The binder covers an exposed strand edge and the face of a neighbouring helix on UPF0235 protein F2790_03570 from Actinomycetes, whose sequence here may represent a single domain. All structures and binding outcomes described are computed, and none comes from an experiment.

Target sequence: MPRTSLLTTNPESLGTSPASAVRITVHVHPGSKSPGVGGSYDGQLIVRVRERAVDGSATDAVTASLATAFSVTQRSVVCIRGAISRTKTFEIEGDDITLGAALAQLLQ

Starting minibinder, 66 residues: DELPVFDFSKGNPYFVKGFKRILRRRFRGLSRAEKIRRLEEMAANEKFPALVRRITRRMAERLKAQ

In silico complex, binder last:
């Protein structure tokens, strides 16, 4: 997949940002009746999903939830480690300051 | 042609360090005065979380003290 250069980023008054990504590790709570993203456990962002197993369908659900929480497209969110684990690592492509600020907000 | 990746995978204890790396990269090449101006704009912007506003305020104060 070609990485189209920086035209999809719309920086604000802080100047033009090159394309970037953040890497985060999340703690997945499967089988949740109240899915969502927020809070931290042992320093890691919590993601609650309805899926009962932490397999590929849970990874897809976590991907979708992270895309919504960080206000990015699902294509920007890639699981790079822990596809069958409660502890999963993702890379999220987007504006670095915006993503970092969103992470700070979600971790409280 | 790799994207820069800012690693927050170790969780909350490293957020401040990682966010400072983002800002230093973004502001690379700017004058001291322009860095201060931009950091103060962020520190005053209520759309940012309190932690981000605190980090940017402290960075600006340190630059002003040099």

The binder's first strand pairs with target Ala21 and Arg23, while its helices and loops cover the target helix from Asp96 to Leu107. Each mutant is built on and compared with the template, the best design up to that point. Swaps always refer to the binder.

The first mutant combines F8T, F19Q and P49W, and predicted binding is greatly reduced. In the template, Phe8 lies against target Val22 and Leu103, Phe19 against Ile97 and Gly100, and Pro49 against Ala101, Ala104 and Gln105. The mutant cannot be placed reliably, perhaps because so much nonpolar contact changes at once.

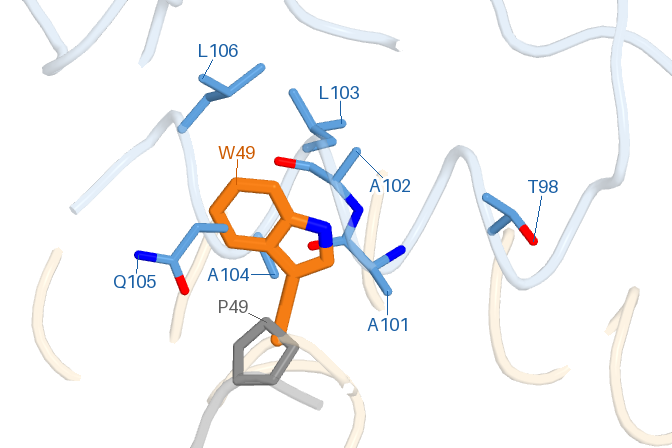
P49W overlaid on the template's pose near target Ala101, Ala104 and Gln105, with the old side chain gray, the new one orange and target residues blue. Throughout, dashed lines are the polar contacts of just the one model drawn; the text follows the consensus of the predictions, so the two can differ.

With F19Y and P49S, predicted binding is sharply reduced. Tyr19 keeps the old contacts and hydrogen-bonds to the backbone of target Ile97, but Ser49 no longer reaches target Ala101, and binder Phe48 leaves Ile97. The added bond may not offset the looser fit.

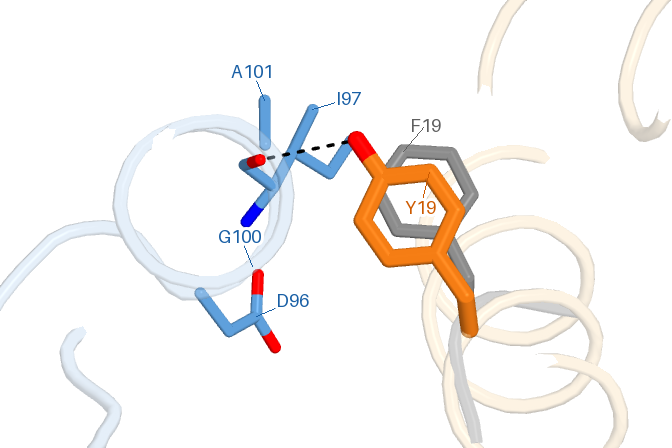
F19Y beside target Ile97 and Gly100.

R26Y with E41L gives much reduced predicted binding. Tyr26 hydrogen-bonds to the backbone of target Leu14 and Gly15 but gives up the arginine's salt bridges to target Asp95 and Asp96. That loss is a likely cause, although binder Arg25 now reaches Asp96. Position 41 has no lasting contact before or after.

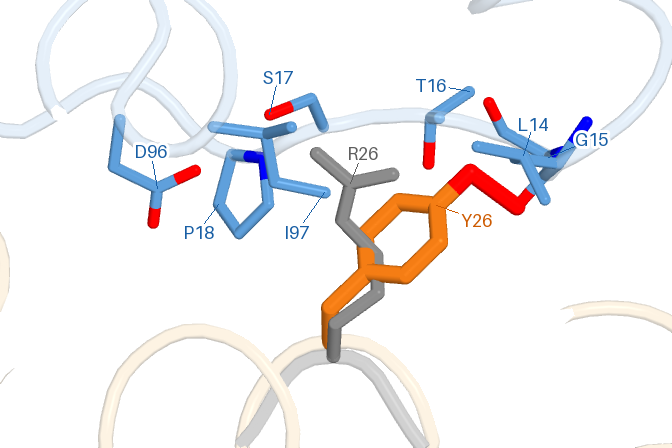
R26Y among target Leu14, Gly15, Ser17, Asp96 and Ile97.

For L3F, V5A and V52I together, predicted binding is reduced. Phe3 moves from target Ala19 and Ser20 to Arg23 and Glu91, and the shorter Ala5 loses target Arg23. Ile52 adds target Ala104, which apparently does not make up for the disturbed strand.

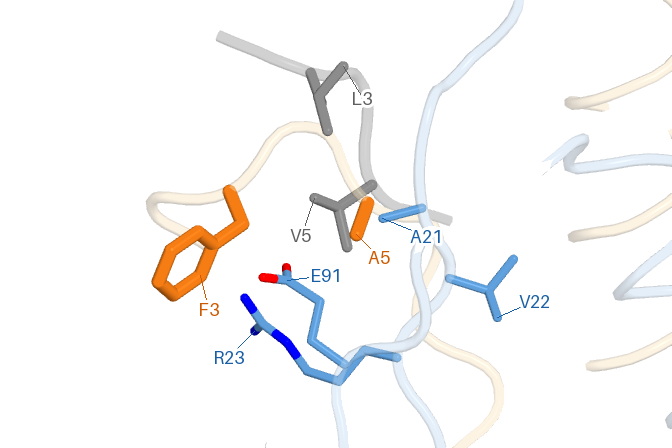
L3F and V5A near target Ala21, Arg23 and Glu91, with the template overlaid on the mutant's pose.

A mutant carrying F8M, G11N and R38E also shows reduced predicted binding. Met8 retains target Val22 but trades Leu103 for Gly100, suggesting a poorer fit than the ring's. Asn11, like the glycine, only grazes target Gly43, and Glu38 lacks the arginine's hydrogen bond to the backbone of target Leu14.

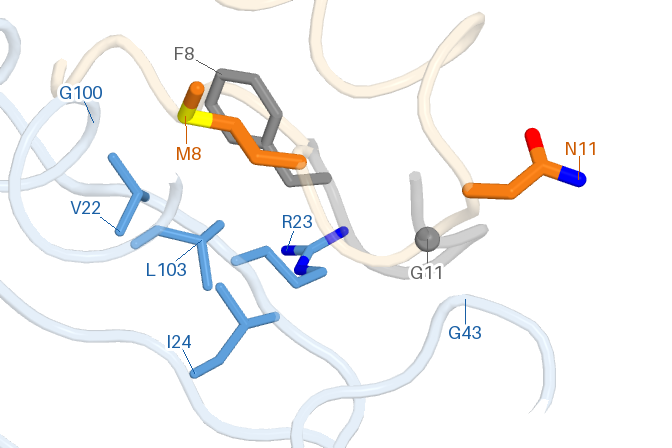
F8M and G11N near target Val22, Gly43, Gly100 and Leu103.

When F6R, F15L and F48W are combined, predicted binding is reduced. Arg6 preserves the strand pairing and forms a salt bridge with target Asp96, while Trp48 keeps the old contacts. Leu15 loses target Gly100, possibly because a flat ring covers a glycine better than a branched chain does.

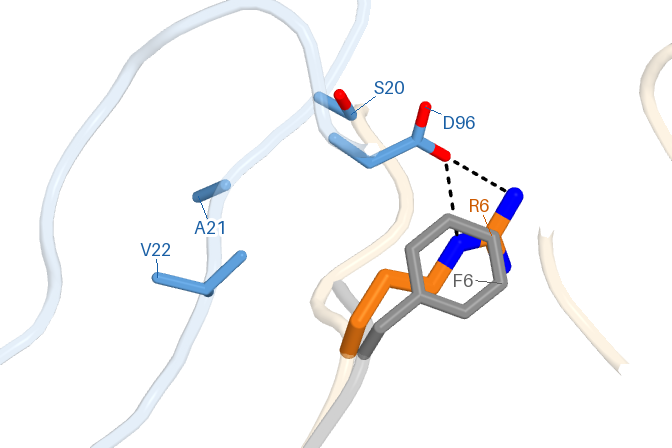
F6R beside target Ser20, Val22 and Asp96.

L23Y and E41R leave predicted binding greatly reduced. Tyr23 still touches target Ile97, and Arg41 finds no regular partner, so the local contacts explain little. Farther away, binder Asn12 loses its links to target Ser40, Gly43 and Leu107, which might reflect a shift caused by the bulkier ring.

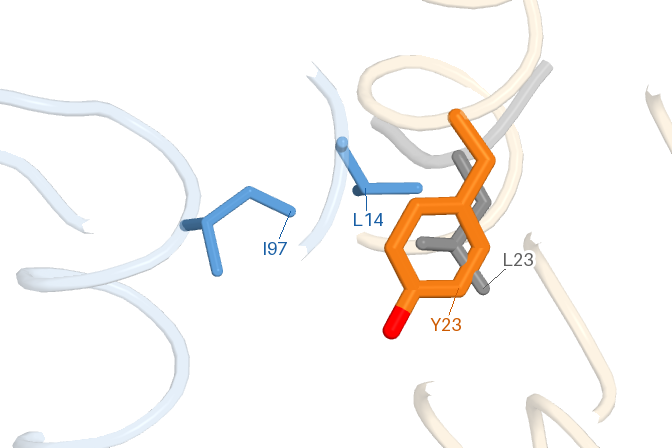
L23Y near target Leu14 and Ile97.

With F8L and R26K, predicted binding is reduced. Leu8 keeps target Leu103 but loses Val22 and the backbone hydrogen bond to Arg23, plausibly loosening the end of the paired strand. Lys26 maintains the salt bridges to target Asp95 and Asp96 but no longer meets Ser17.

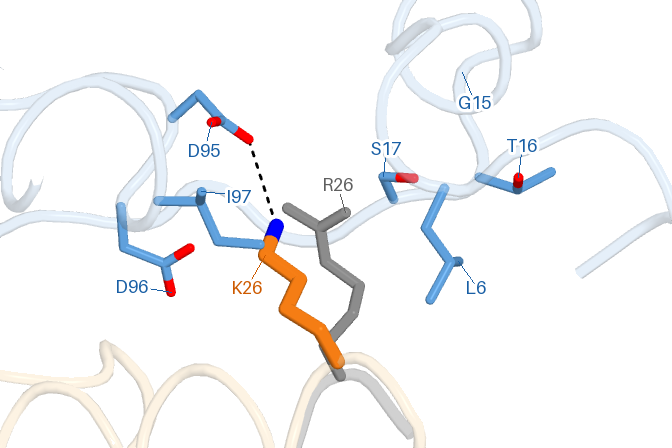
R26K beside target Ser17, Asp95 and Asp96.

Pairing N12Y with R26K again gives reduced predicted binding. Tyr12 holds the backbone bond to target Gly43 but loses Ser40 and Leu107, as though the ring cannot settle there. Lys26 behaves as before, so charge alone may not reproduce what arginine offers, though this swap is never tested by itself.

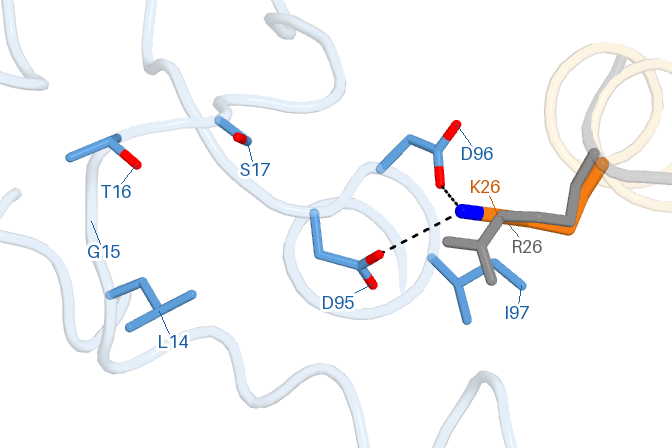
R26K near target Ser17, Asp95, Asp96 and Ile97.

P4Q, F19V and P49A bring a large reduction in predicted binding. Pro4 had paired with target Ala21, and Phe19 and Pro49 had rested on the target helix. No dependable arrangement emerges for the mutant, but valine and alanine would be expected to leave that helix less well covered.

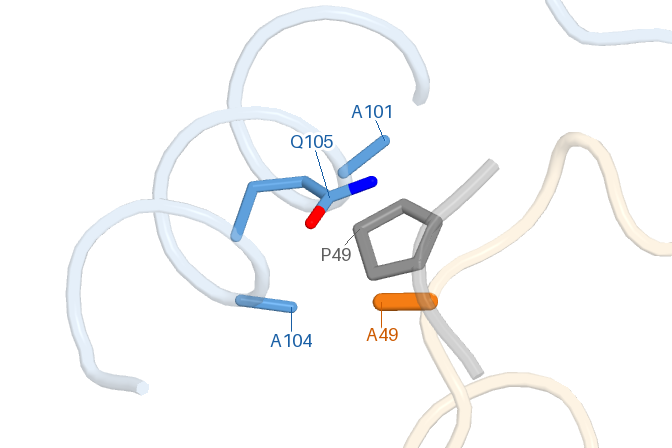
P49A opposite target Ala101, Ala104 and Gln105.

For F6Y with F15Y, predicted binding is essentially unchanged, and the template is retained. Both rings keep their contacts, and Tyr15 adds a hydrogen bond to the backbone of target Gly100. These sites seem to have room for a hydroxyl, with no net benefit.

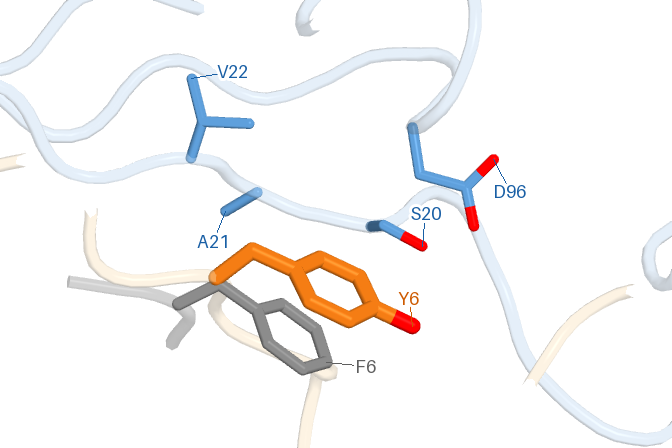
F6Y beside target Ser20, Val22 and Asp96.

The R38V and P49H mutant has strongly reduced predicted binding. Val38 touches target Pro11 and Leu14 but cannot form the arginine's hydrogen bond. His49 bonds to target Gln108 while losing Ala101, as Ser49 did, which suggests that compact proline suits this alanine-rich patch better.

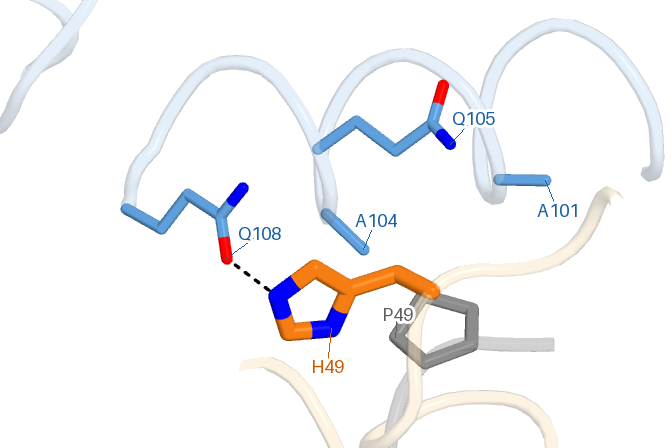
P49H near target Ala101, Ala104, Gln105 and Gln108.

After I22N and L23K, predicted binding is drastically reduced. Binder Ile22 and Leu23 had both leaned on target Ile97, with Ile22 also touching Asp96. The mutant's position is uncertain, but polar and charged side chains would probably be poor neighbours for the hydrophobic Ile97.

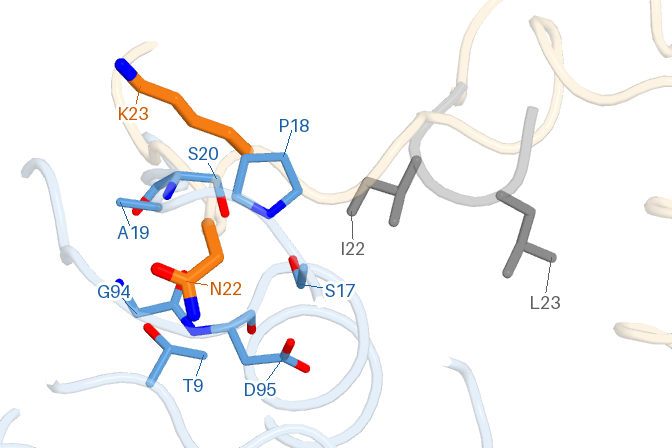
I22N and L23K overlaid on the template's pose, with target Ser17, Pro18, Ala19 and Asp95 drawn.

With E41R and E46K, predicted binding is improved, and this mutant becomes the template. Neither glutamate had a persistent target contact. Arg41 merely brushes target Glu12 and Ser13, and Lys46 has no stable partner, so direct contacts do not explain the gain. Added positive charge may suit the target's acidic residues, although E41R also occurred in the much poorer L23Y mutant. The hydrogen bond from binder Asn12 to target Ser40 disappears and seems dispensable.

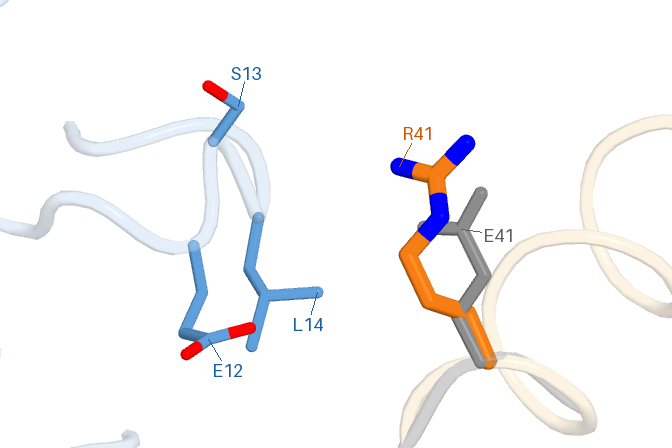
E41R near target Glu12, Ser13 and Leu14.

Adding P4F, S9T and N12L gives improved predicted binding, and all three swaps pass into the template. Unlike proline, Phe4 has a backbone NH, and the strand pairing now extends to target Ala19. Thr9 adds contact with target Arg23 and Ile24 and a backbone hydrogen bond to Gln44. Leu12 keeps target Gly43 and Leu107, offering the latter a nonpolar partner. Any of these could contribute, and the gain comes despite binder Asp7 losing its salt bridge to Arg23.

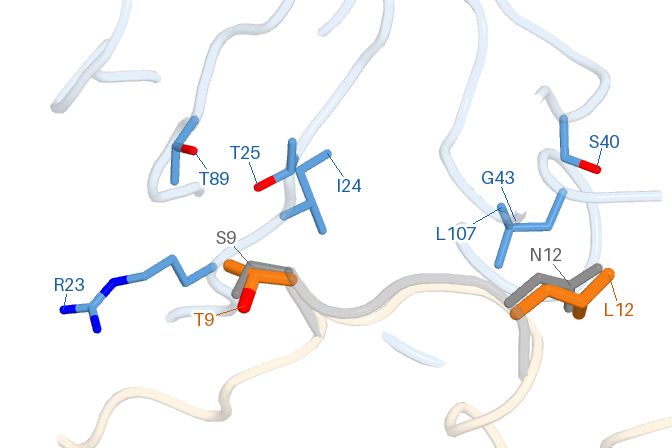
S9T and N12L among target Arg23, Ile24, Gly43 and Leu107.

On this template, L3N and F6P result in reduced predicted binding. Asn3 abandons the leucine's contacts with target Ala19, Ser20, Ala21 and Glu93. Pro6, lacking a backbone NH, loses the hydrogen bond to Ala21, and binder Phe4 comes unpaired too. The start of the strand appears to peel away.

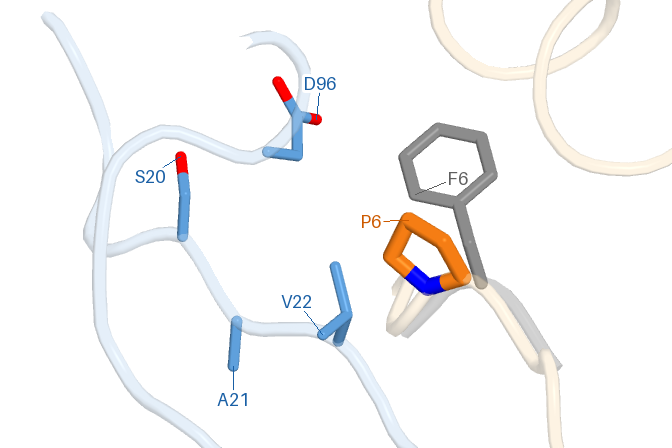
F6P beside target Ser20, Ala21 and Val22.

Combining F19W, E34T and R38V leaves predicted binding far reduced. Trp19 reaches beyond target Gly100 to Ile97 and Ala101, but binder Phe15 loses Gly100 and binder Leu12 loses target Gly43 and Leu107. The larger ring may displace its neighbours. Positions 34 and 38 make little or no contact in either design.

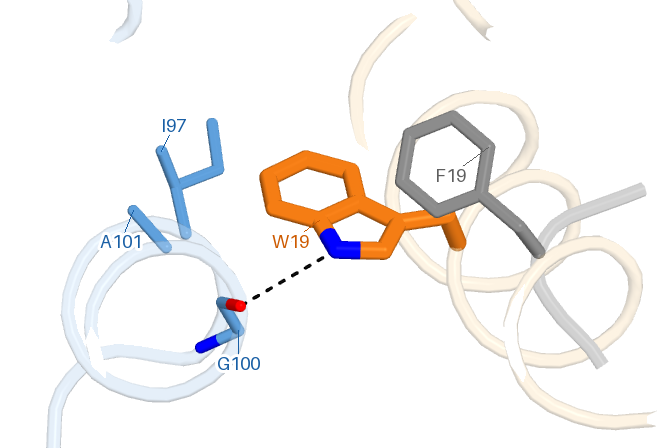
F19W against target Ile97, Gly100 and Ala101.

With K10H and F19N, predicted binding is severely reduced, and the mutant adopts no trustworthy pose. Binder Lys10 had only skimmed target Gln44, whereas Phe19 covered target Gly100, making the lost ring the likelier cause.

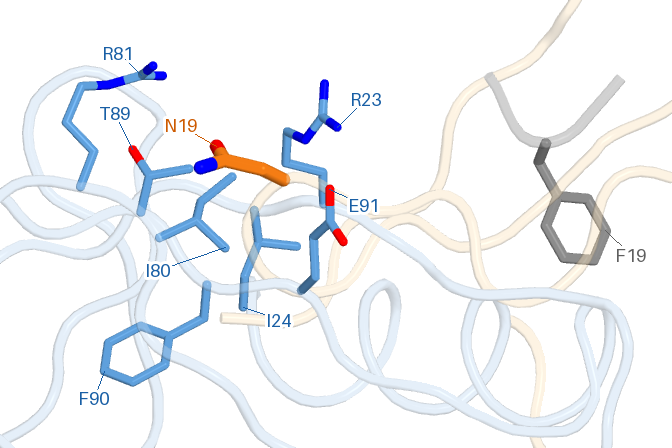
F19N overlaid on the template's pose, with target Arg23, Ile24, Thr89 and Glu91 drawn.

The best design overall carries P4F, S9T, N12L, E41R and E46K. Its predicted binding is greatly improved over the start, and its interface is modelled with confidence.

Final sequence: DELFVFDFTKGLPYFVKGFKRILRRRFRGLSRAEKIRRLERMAANKKFPALVRRITRRMAERLKAQ

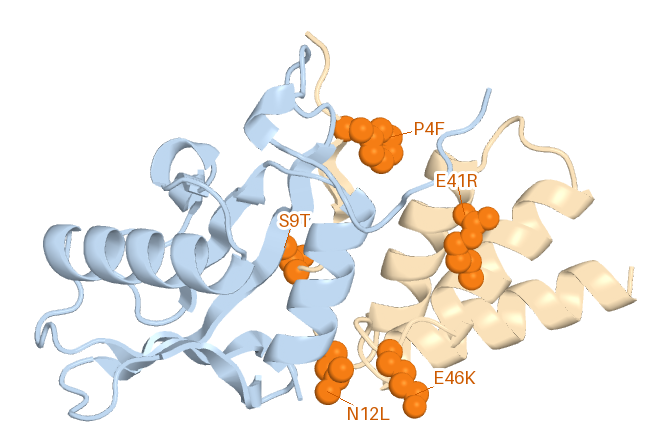
The final complex, with the target pale blue, the binder pale orange and side chains that differ from the start as orange spheres.

The predictions favor a binder that pairs its backbone along target Ala19 to Arg23 and covers the adjacent helix with well-fitted nonpolar groups, although every mutant combines swaps and single-site preferences remain inferences. Along the strand and following loop, they favor leucine at binder position 3, no proline at 4 or 6, phenylalanine at 8 against target Val22 and Leu103, threonine at 9 and leucine at 12. Phenylalanine or tyrosine serves at 6 and 15.

Over the target helix, the models prefer binder Phe19 at target Gly100, aliphatic side chains at 22 and 23 around Ile97, arginine at 26 for Asp95 and Asp96, and proline at 49 against Ala101 and Ala104. Positive charge at binder positions 41 and 46 together appears helpful. Replacing Phe19 or Pro49 is best avoided, since every mutant that does so has greatly reduced predicted binding, as is trading a close nonpolar fit for an extra polar bond.